HPr is a small bacterial phosphocarrier protein that relays a phosphoryl group during sugar uptake. The site studied here was a mostly helical patch, bordered by loops and strands, and the binder was a nanobody. Every structure and outcome below was computed, and none was measured.

Target sequence: MVSQKITIKNPSGLHARPASILAQAAGKCSSNVIIVYGEKRIQVKSILNIMAAAIKCGTEVELQCTGETEEEDLKTLVTLIESGLGE

Starting nanobody: QVQLVETGGGLVQPGGSLRLSCTASGYTIGDYNMNWVRQAPGKGLEWLSGIFPGTDIAYYVDSVKGRFTISRDNAKNTLYLQMNSLQPDDTAVYFCAREGFSEDGEPEIYWGQGTQVTVSS

This is the structural model for those sequences.
């Protein structure tokens, strides 16, 4: 398992289209992809799980990837989140 | 046309069990992330559980882990929620939902009509 803390910077946070962009990218990863936010563990491949967490702009989360491609997948997803998730 | 129909709700005593079913039409249920969500009286929606396509790996909100089990039967195109050790605060309308993406990349969620679960002495 590899992980990195990252701040959600896009104005809408992880709602609607940003959540869809993130979930689609995670869906292409072979790794299991989890966001840890406080007590919550969020399955990033699930749009509904992401949106139910109500993660806002400015929130720091921990992105975790577990699998054979975990390091590559983490880098890909961190880059995507830092790009603003289409915002 | 995508349709989801929930059944299996009802009145049950505290500590009891129910199994909810969600029969899908217009698509193959095994190809999508499927979810259970509930709405208690006067409250917002609470996401409970999901199941991934292919591997059928299930995931849950902490409050229902160990009591609820999501599963699906692809031959019957049906999603299930087995609910054990039910308590009065589990009283809600329970919905199944298919999540996915529209052609323009927006979330596209299909909901069933819901089934009422009432846990009461």
């Amino acid at each position: 398992m590899v992980s990195q803390k990252i701040t959600i910077k896009n104005p809408s946070g992880l709602h609607a289209r940003p959540a869809s962009i993130l979930a689609q990218a995670a869906g292409k990863c072979s790794s299991n992809v989890i966001i840890v936010y406080g007590e919550k563990r969020i399955q990033v491949k699930s749009i509904l799980n992401i949106m139910a967490a109500a993660i806002k702009c400015g929130t720091e989360v921990e992105l975790q990837c577990t699998g054979e491609t975990e390091e590559e997948d983490l880098k890909t997803l961190v880059t995507l989140i830092e790009s603003g998730l289409g915002e | 046309q995508v349709q989801l129909v929930e059944t299996g709700g009802g009145l049950v005593q505290p500590g009891g069990s129910l199994r909810l079913s969600c029969t899908a039409s217009g698509y193959t249920i095994g190809d999508y992330n499927m979810n259970w969500v509930r709405q208690a009286p006067g409250k917002g929606l609470e996401w409970l559980s999901g199941i991934f396509p292919g591997t059928d790996i299930a995931y849950y909100v902490d409050s229902v882990k160990g009591r609820f089990t999501i599963s699906r039967d692809n031959a019957k195109n049906t999603l299930y929620l087995q609910m054990n050790s039910l308590q009065p605060d589990d009283t809600a309308v329970y919905f199944c939902a298919r999540e996915g993406f529209s052609e323009d990349g927006e979330p596209e969620i299909y909901w069933g009509q819901g089934t009422q679960v009432t846990v009461s002495s």

Residues are numbered sequentially along each chain, not by an antibody scheme. The site centered on HPr's hydrophobic Ile47 and Leu48, with Gln43, Lys45, Ser46 and Asn49 nearby and Arg17, Ser20 and Gln24 on another helical stretch. A script chose the nanobody mutations, and each variant was compared with its parent, the best design up to that point.

## Variant 1: F52N+I109L

Phe52 in CDR2 rested against HPr's Gln43 and Lys45, and Ile109 in CDR3 against its Leu48. Where F52N+I109L was made, predicted affinity fell steeply. No reliable pose emerged, so the new contacts were unknown, though polar asparagine may have been a poor substitute for a hydrophobic ring.

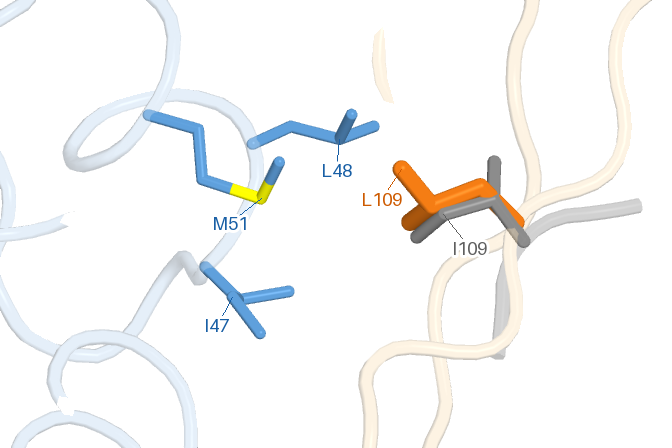
I109L beside HPr's Ile47, Leu48 and Met51, with the old side chain gray, the new one orange and target residues blue. In every panel, a dashed line is a polar contact in that particular model; the text counts only contacts that most of the models share.

## Variant 2: Y59N+P107Q

Tyr59 in CDR2 lay across HPr's Gln43, Ser46 and Asn49, hydrogen-bonding to Ser46. Pro107 in CDR3 nestled among the target's Ala16, Ser20, Ile47 and Met51. With Y59N+P107Q in place, HPr was predicted to be engaged far worse than by the parent. The nanobody could not be placed with confidence, perhaps because two rigid packing surfaces had become polar amides.

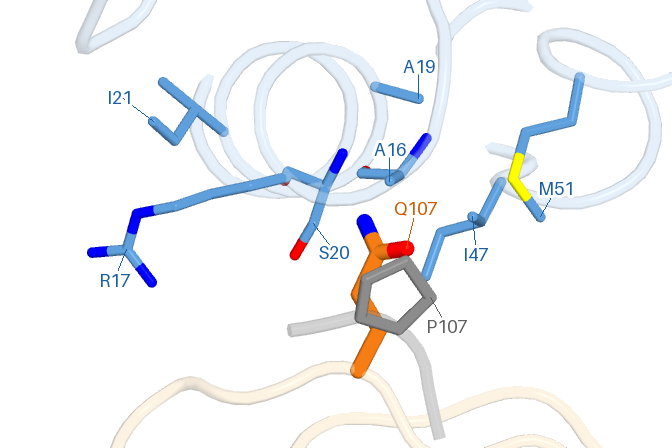
P107Q, laid onto the parent's pose, near HPr's Ala16, Ser20, Ile47 and Met51.

## Variant 3: E106D+P107L

Glu106 in CDR3 leaned on HPr's Arg17 and formed a salt bridge with it, while Pro107 sat between the target's Ala16, Ser20, Ile47 and Met51. When E106D+P107L went into the binder, computed affinity fell. Asp106 kept the salt bridge, but Leu107 reached only the target's Ile47. Leucine probably fitted less snugly than proline's compact ring, which also restrains the loop.

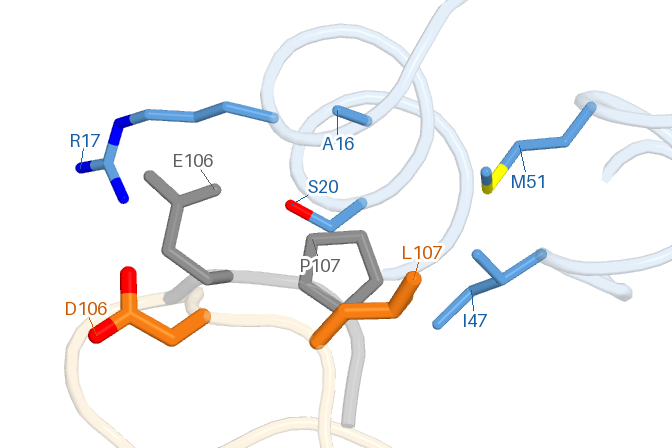
P107L and E106D beside HPr's Ala16, Arg17, Ser20 and Ile47.

## Variant 4: E99L+F101Y

In CDR3, Glu99 hydrogen-bonded to HPr's Ser46 and the backbone of its Ile47 and Leu48, while Phe101 covered its Ser20, Gln24 and Ile47. The modelled binding outlook for E99L+F101Y was negative. The nanobody adopted a different pose, with Leu99 on the target's Met51 and Ala52 and Tyr101 around its Lys40, Ile42 and Asn49. Leucine's side chain cannot hydrogen-bond, so the original pose may have lost an anchor.

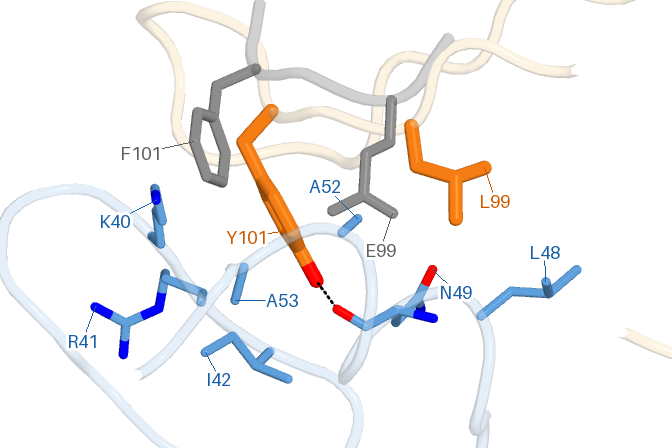
F101Y and E99L near HPr's Lys40, Ile42, Asn49 and Ala52, with the parent laid onto the new pose.

## Variant 5: E99L+G105W

Glu99 gripped HPr from Ser46 to Leu48, and Gly105 in CDR3 made a backbone hydrogen bond to its Ser20. Given E99L+G105W, predicted binding dropped sharply. There was no trustworthy pose to inspect. Losing the glutamate's hydrogen bonds was again a plausible cause, and bulky tryptophan may also have crowded the loop.

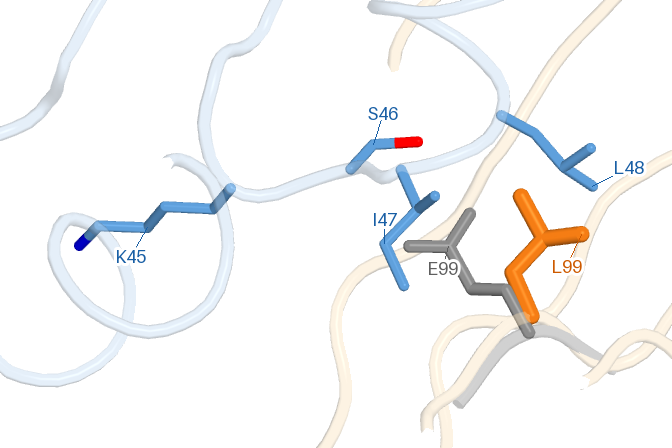
E99L, laid onto the parent's pose, beside HPr's Ser46, Ile47 and Leu48.

## Variant 6: N33Y+G105Q

Asn33 in CDR1 hydrogen-bonded to the backbone of HPr's Lys45, and Gly105 to its Ser20. Taken as a pair, N33Y+G105Q appeared binding-neutral in the predictions, and the parent was kept. Tyr33 traded the hydrogen bond for contact with the target's Ser46, while Gln105 preserved the backbone bond and reached its Ile21. These gains may have offset lost packing of Tyr59 on HPr's Ser46 and Phe101 on its Ser20.

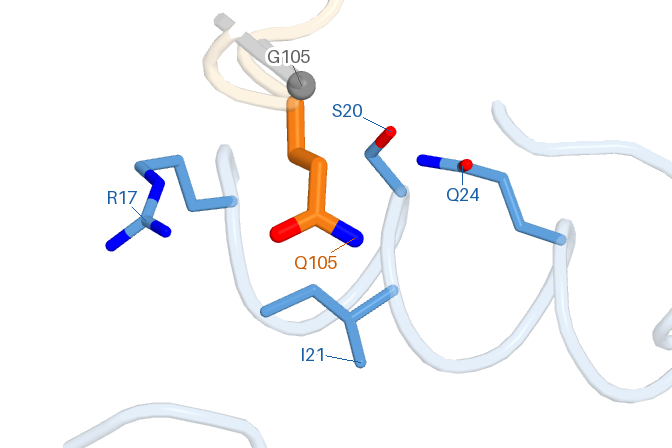
G105Q beside HPr's Arg17, Ser20, Ile21 and Gln24.

## Variant 7: T55S+E106D

Thr55 in CDR2 had no consistent contact with HPr, whereas Glu106 lay against its Arg17 in a salt bridge. Where T55S+E106D was made, predicted affinity climbed, and this variant became the parent. Ser55 stayed off the target, and the shorter Asp106 kept the salt bridge without the packing. The contacts did not explain the gain, but the result pointed toward P107L as the likelier problem in variant 3.

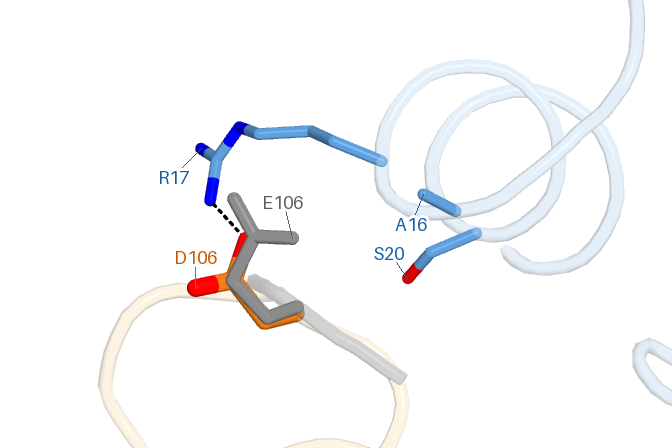
E106D beside HPr's Ala16, Arg17 and Ser20.

## Variant 8: N33S+N35F

In CDR1, Asn33 bonded to the backbone of HPr's Lys45, and Asn35 touched its Leu48. With N33S+N35F in place, modelled engagement was far worse than the parent's. Ser33 lost steady contact, Phe35 met the target's Ser46, and the pose shifted. Tyr59 came away from that serine, and framework Trp47 from HPr's Ala52, suggesting that the new ring had wedged the partners out of alignment.

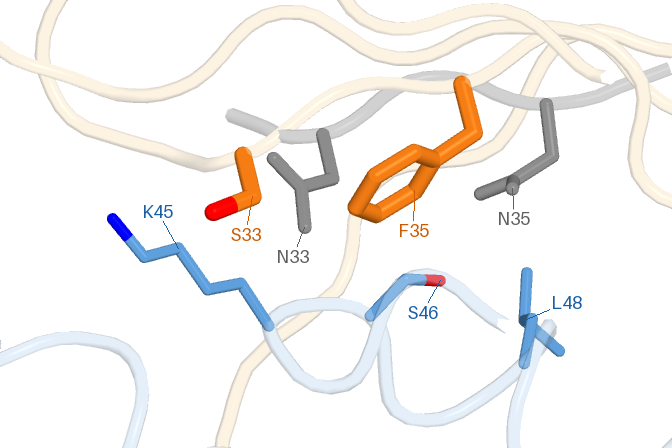
N35F and N33S beside HPr's Lys45, Ser46 and Leu48.

## Variant 9: Y59S+E99S

Tyr59 and Glu99 both hydrogen-bonded to HPr's Ser46, and Glu99 also held the backbone just beyond it. When Y59S+E99S was introduced, computed affinity plunged. No dependable pose was found. Serine can hydrogen-bond, but it was probably too short to reach the same partners.

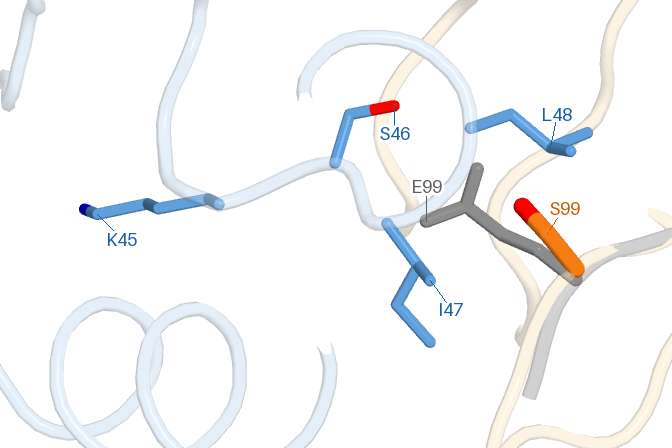
E99S, laid onto the parent's pose, near HPr's Ser46, Ile47 and Leu48.

## Variant 10: G105S+P107T

Gly105 bonded through its backbone to HPr's Ser20, and Pro107 in this parent touched the target's Ala16, Ser20 and Ile47. The predicted binding outlook for G105S+P107T was unfavorable. Ser105 only grazed HPr, Thr107 retained just its Ile47, and the binder's Asp104 lost a backbone hydrogen bond to the target's Arg17. Glycine and proline have unusual backbone preferences, so replacing them may have reshaped the loop.

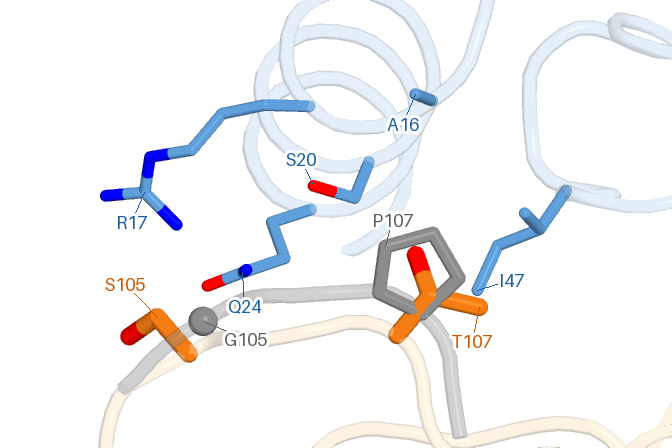
P107T and G105S beside HPr's Ala16, Arg17, Ser20 and Ile47.

## Variant 11: F52T+Y59V

Phe52 and Tyr59 together covered HPr's Gln43, Lys45, Ser46 and Asn49. Given F52T+Y59V, modelled binding dropped a long way. Thr52 and Val59 each touched only the target's Gln43, and the hydrogen bond to its Ser46 was gone. These short, branched side chains apparently could not span the same surface.

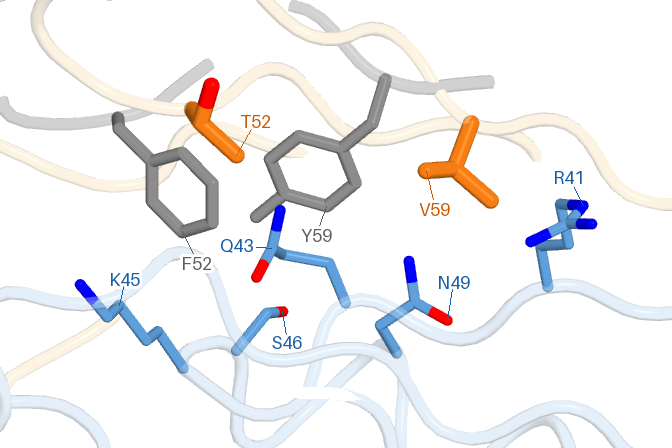
Y59V and F52T beside HPr's Gln43, Lys45, Ser46 and Asn49.

## Variant 12: N35Q+I109M

Asn35 and Ile109 both sat against HPr's Leu48. Taken together, N35Q+I109M appeared to strongly disfavor predicted binding. The complex had no convincing pose. Both mutations kept the general chemistry but lengthened the side chain, hinting at little spare room around that leucine.

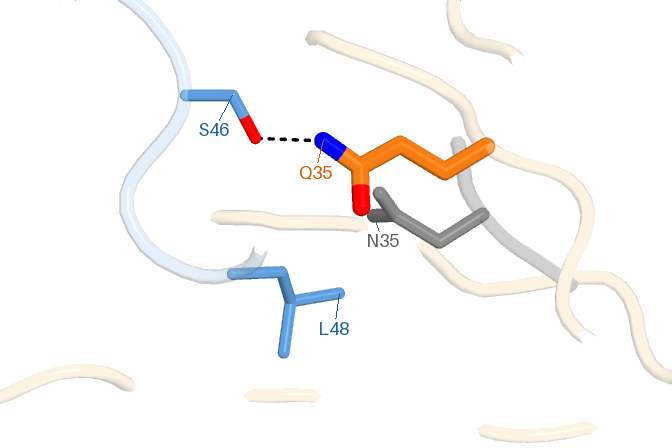
N35Q beside HPr's Ser46 and Leu48.

## Variant 13: F52L+I57N

Phe52 lay on HPr's Gln43 and Lys45, while Ile57, also in CDR2, made no lasting target contact. Where F52L+I57N was made, computed affinity rose, and both mutations were carried forward. Leu52 kept both partners, suggesting that a hydrophobic side chain of sufficient reach could replace the ring. Asn57 remained off the target, and the contacts did not reveal which mutation helped.

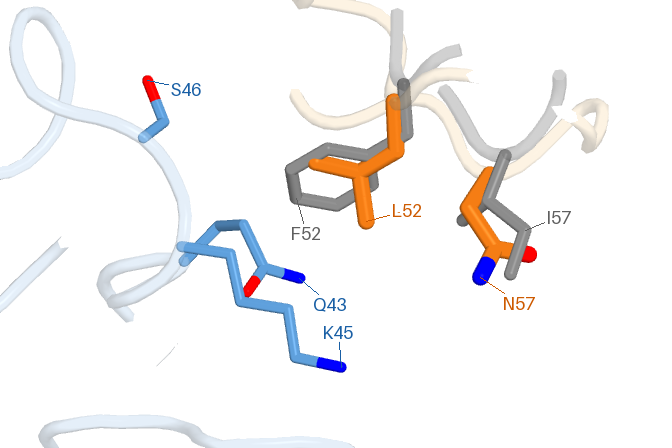
F52L and I57N with HPr's Gln43, Lys45 and Ser46.

## Variant 14: G100L+F101H

In CDR3, Gly100 brushed HPr's Ile47, and Phe101 covered its Ser20, Gln24 and Ile47. With G100L+F101H in place, the target was predicted to be engaged much worse than by the parent. Leu100 still only skimmed HPr, while His101 kept the old partners, added the target's Ala23 and hydrogen-bonded to its Ser20. The contacts did not account for the loss; loop strain or the cost of burying a polar ring might have.

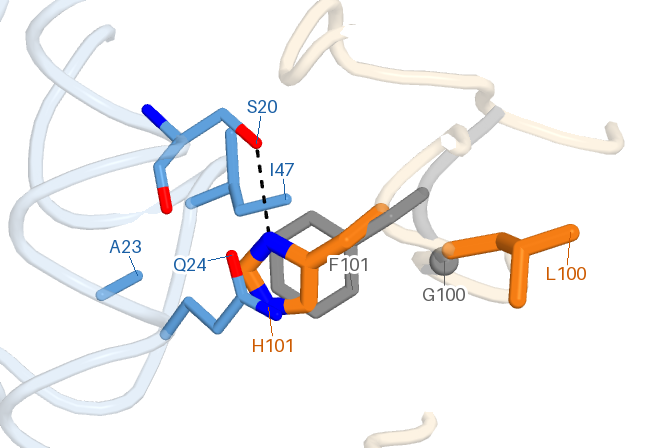
F101H and G100L beside HPr's Ser20, Ala23, Gln24 and Ile47.

## Variant 15: I29F+P53S

Neither Ile29 in CDR1 nor Pro53 in CDR2 touched HPr consistently. When I29F+P53S went into the binder, predicted affinity rose, making this the new parent. Phe29 and Ser53 made no steady target contact either. Any benefit was presumably indirect, perhaps through the shape of the loops.

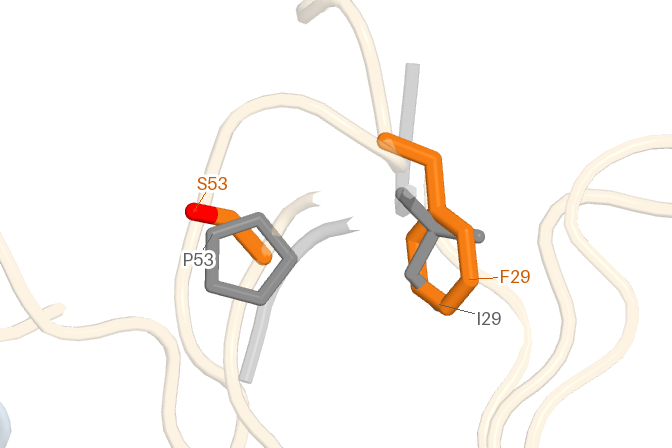
I29F and P53S, with no HPr residue close enough to be drawn.

## Variant 16: N33T+Y59T

Asn33 hydrogen-bonded to the backbone of HPr's Lys45, and Tyr59 to its Ser46. The computed binding outlook for N33T+Y59T was strongly negative. Both bonds disappeared, Thr33 scarcely reached the target, and Glu99 stopped packing against its Leu48. Thr59 touched HPr's Gln43 and bonded to its Asn49, apparently too little compensation.

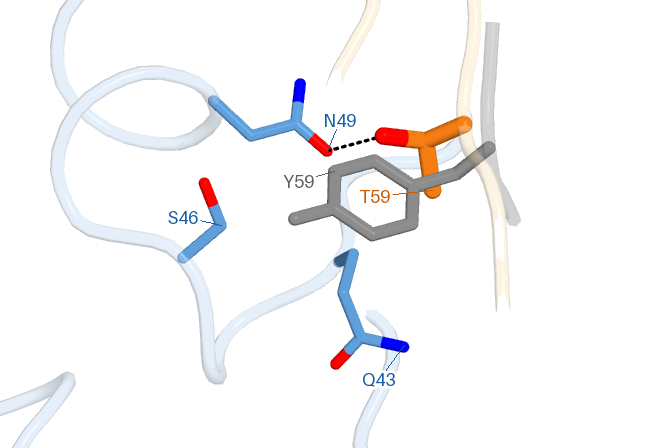
Y59T beside HPr's Gln43, Ser46 and Asn49.

## Variant 17: L52F+P107L

Leu52 rested on HPr's Gln43 and Lys45, and Pro107 on its Ala16, Ser20 and Ile47. Given L52F+P107L, predicted binding dropped steeply. Phe52 touched only the target's Gln43, and Leu107 only its Ile47. The binder's Asp104 and Gly105 also lost their backbone hydrogen bonds, consistent with proline having held CDR3 in shape.

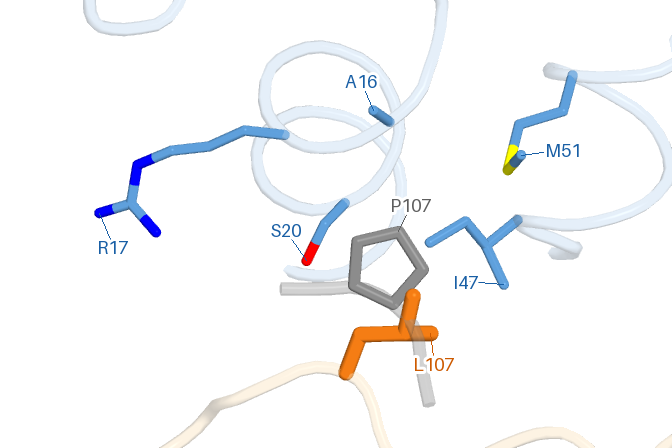
P107L beside HPr's Ala16, Arg17, Ser20 and Ile47.

## What HPr wants from a binder

The best design was variant 15, which combined T55S+E106D, F52L+I57N and I29F+P53S. It had a confidently modelled interface and was predicted to bind far better than the starting nanobody.

Final sequence: QVQLVETGGGLVQPGGSLRLSCTASGYTFGDYNMNWVRQAPGKGLEWLSGILSGSDNAYYVDSVKGRFTISRDNAKNTLYLQMNSLQPDDTAVYFCAREGFSEDGDPEIYWGQGTQVTVSS

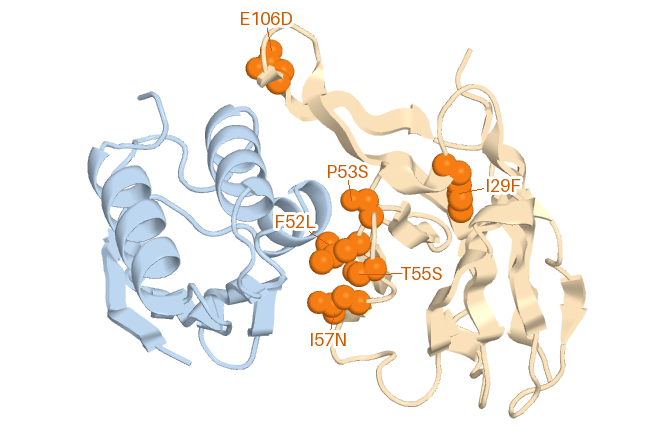
The final complex, with HPr pale blue, the nanobody pale orange and side chains that differ from the start as orange spheres.

Mutations always came in pairs, so preferences at single positions remain inferences. The predictions favored a polar anchor with enough reach: Glu99 bonding to HPr's Ser46 and the backbone of its Ile47 and Leu48, with Tyr59 bonding to the same serine. Around the target's Leu48 they favored the close fit of small Asn35, hydrophobic Ile109 and aromatic Trp47, although Trp47 was never varied. Leucine at binder position 52 suited HPr's Gln43 and Lys45, and Asn33 held that lysine's backbone, though tyrosine was tolerated at position 33 in one pairing.

Along the target's other helix, the predictions favored hydrophobic Phe101, an acidic residue at 106 facing HPr's Arg17, and Pro107, which seemed to position the backbone of binder residues 104 and 105 for hydrogen bonding.

They disfavored pairs that shortened Tyr59, replaced Glu99 or Pro107, or enlarged Asn35, and extra hydrogen bonds alone did not assure a gain. The predicted improvements came from keeping the central contacts while making modest changes at the edge of the interface and in the loops behind it.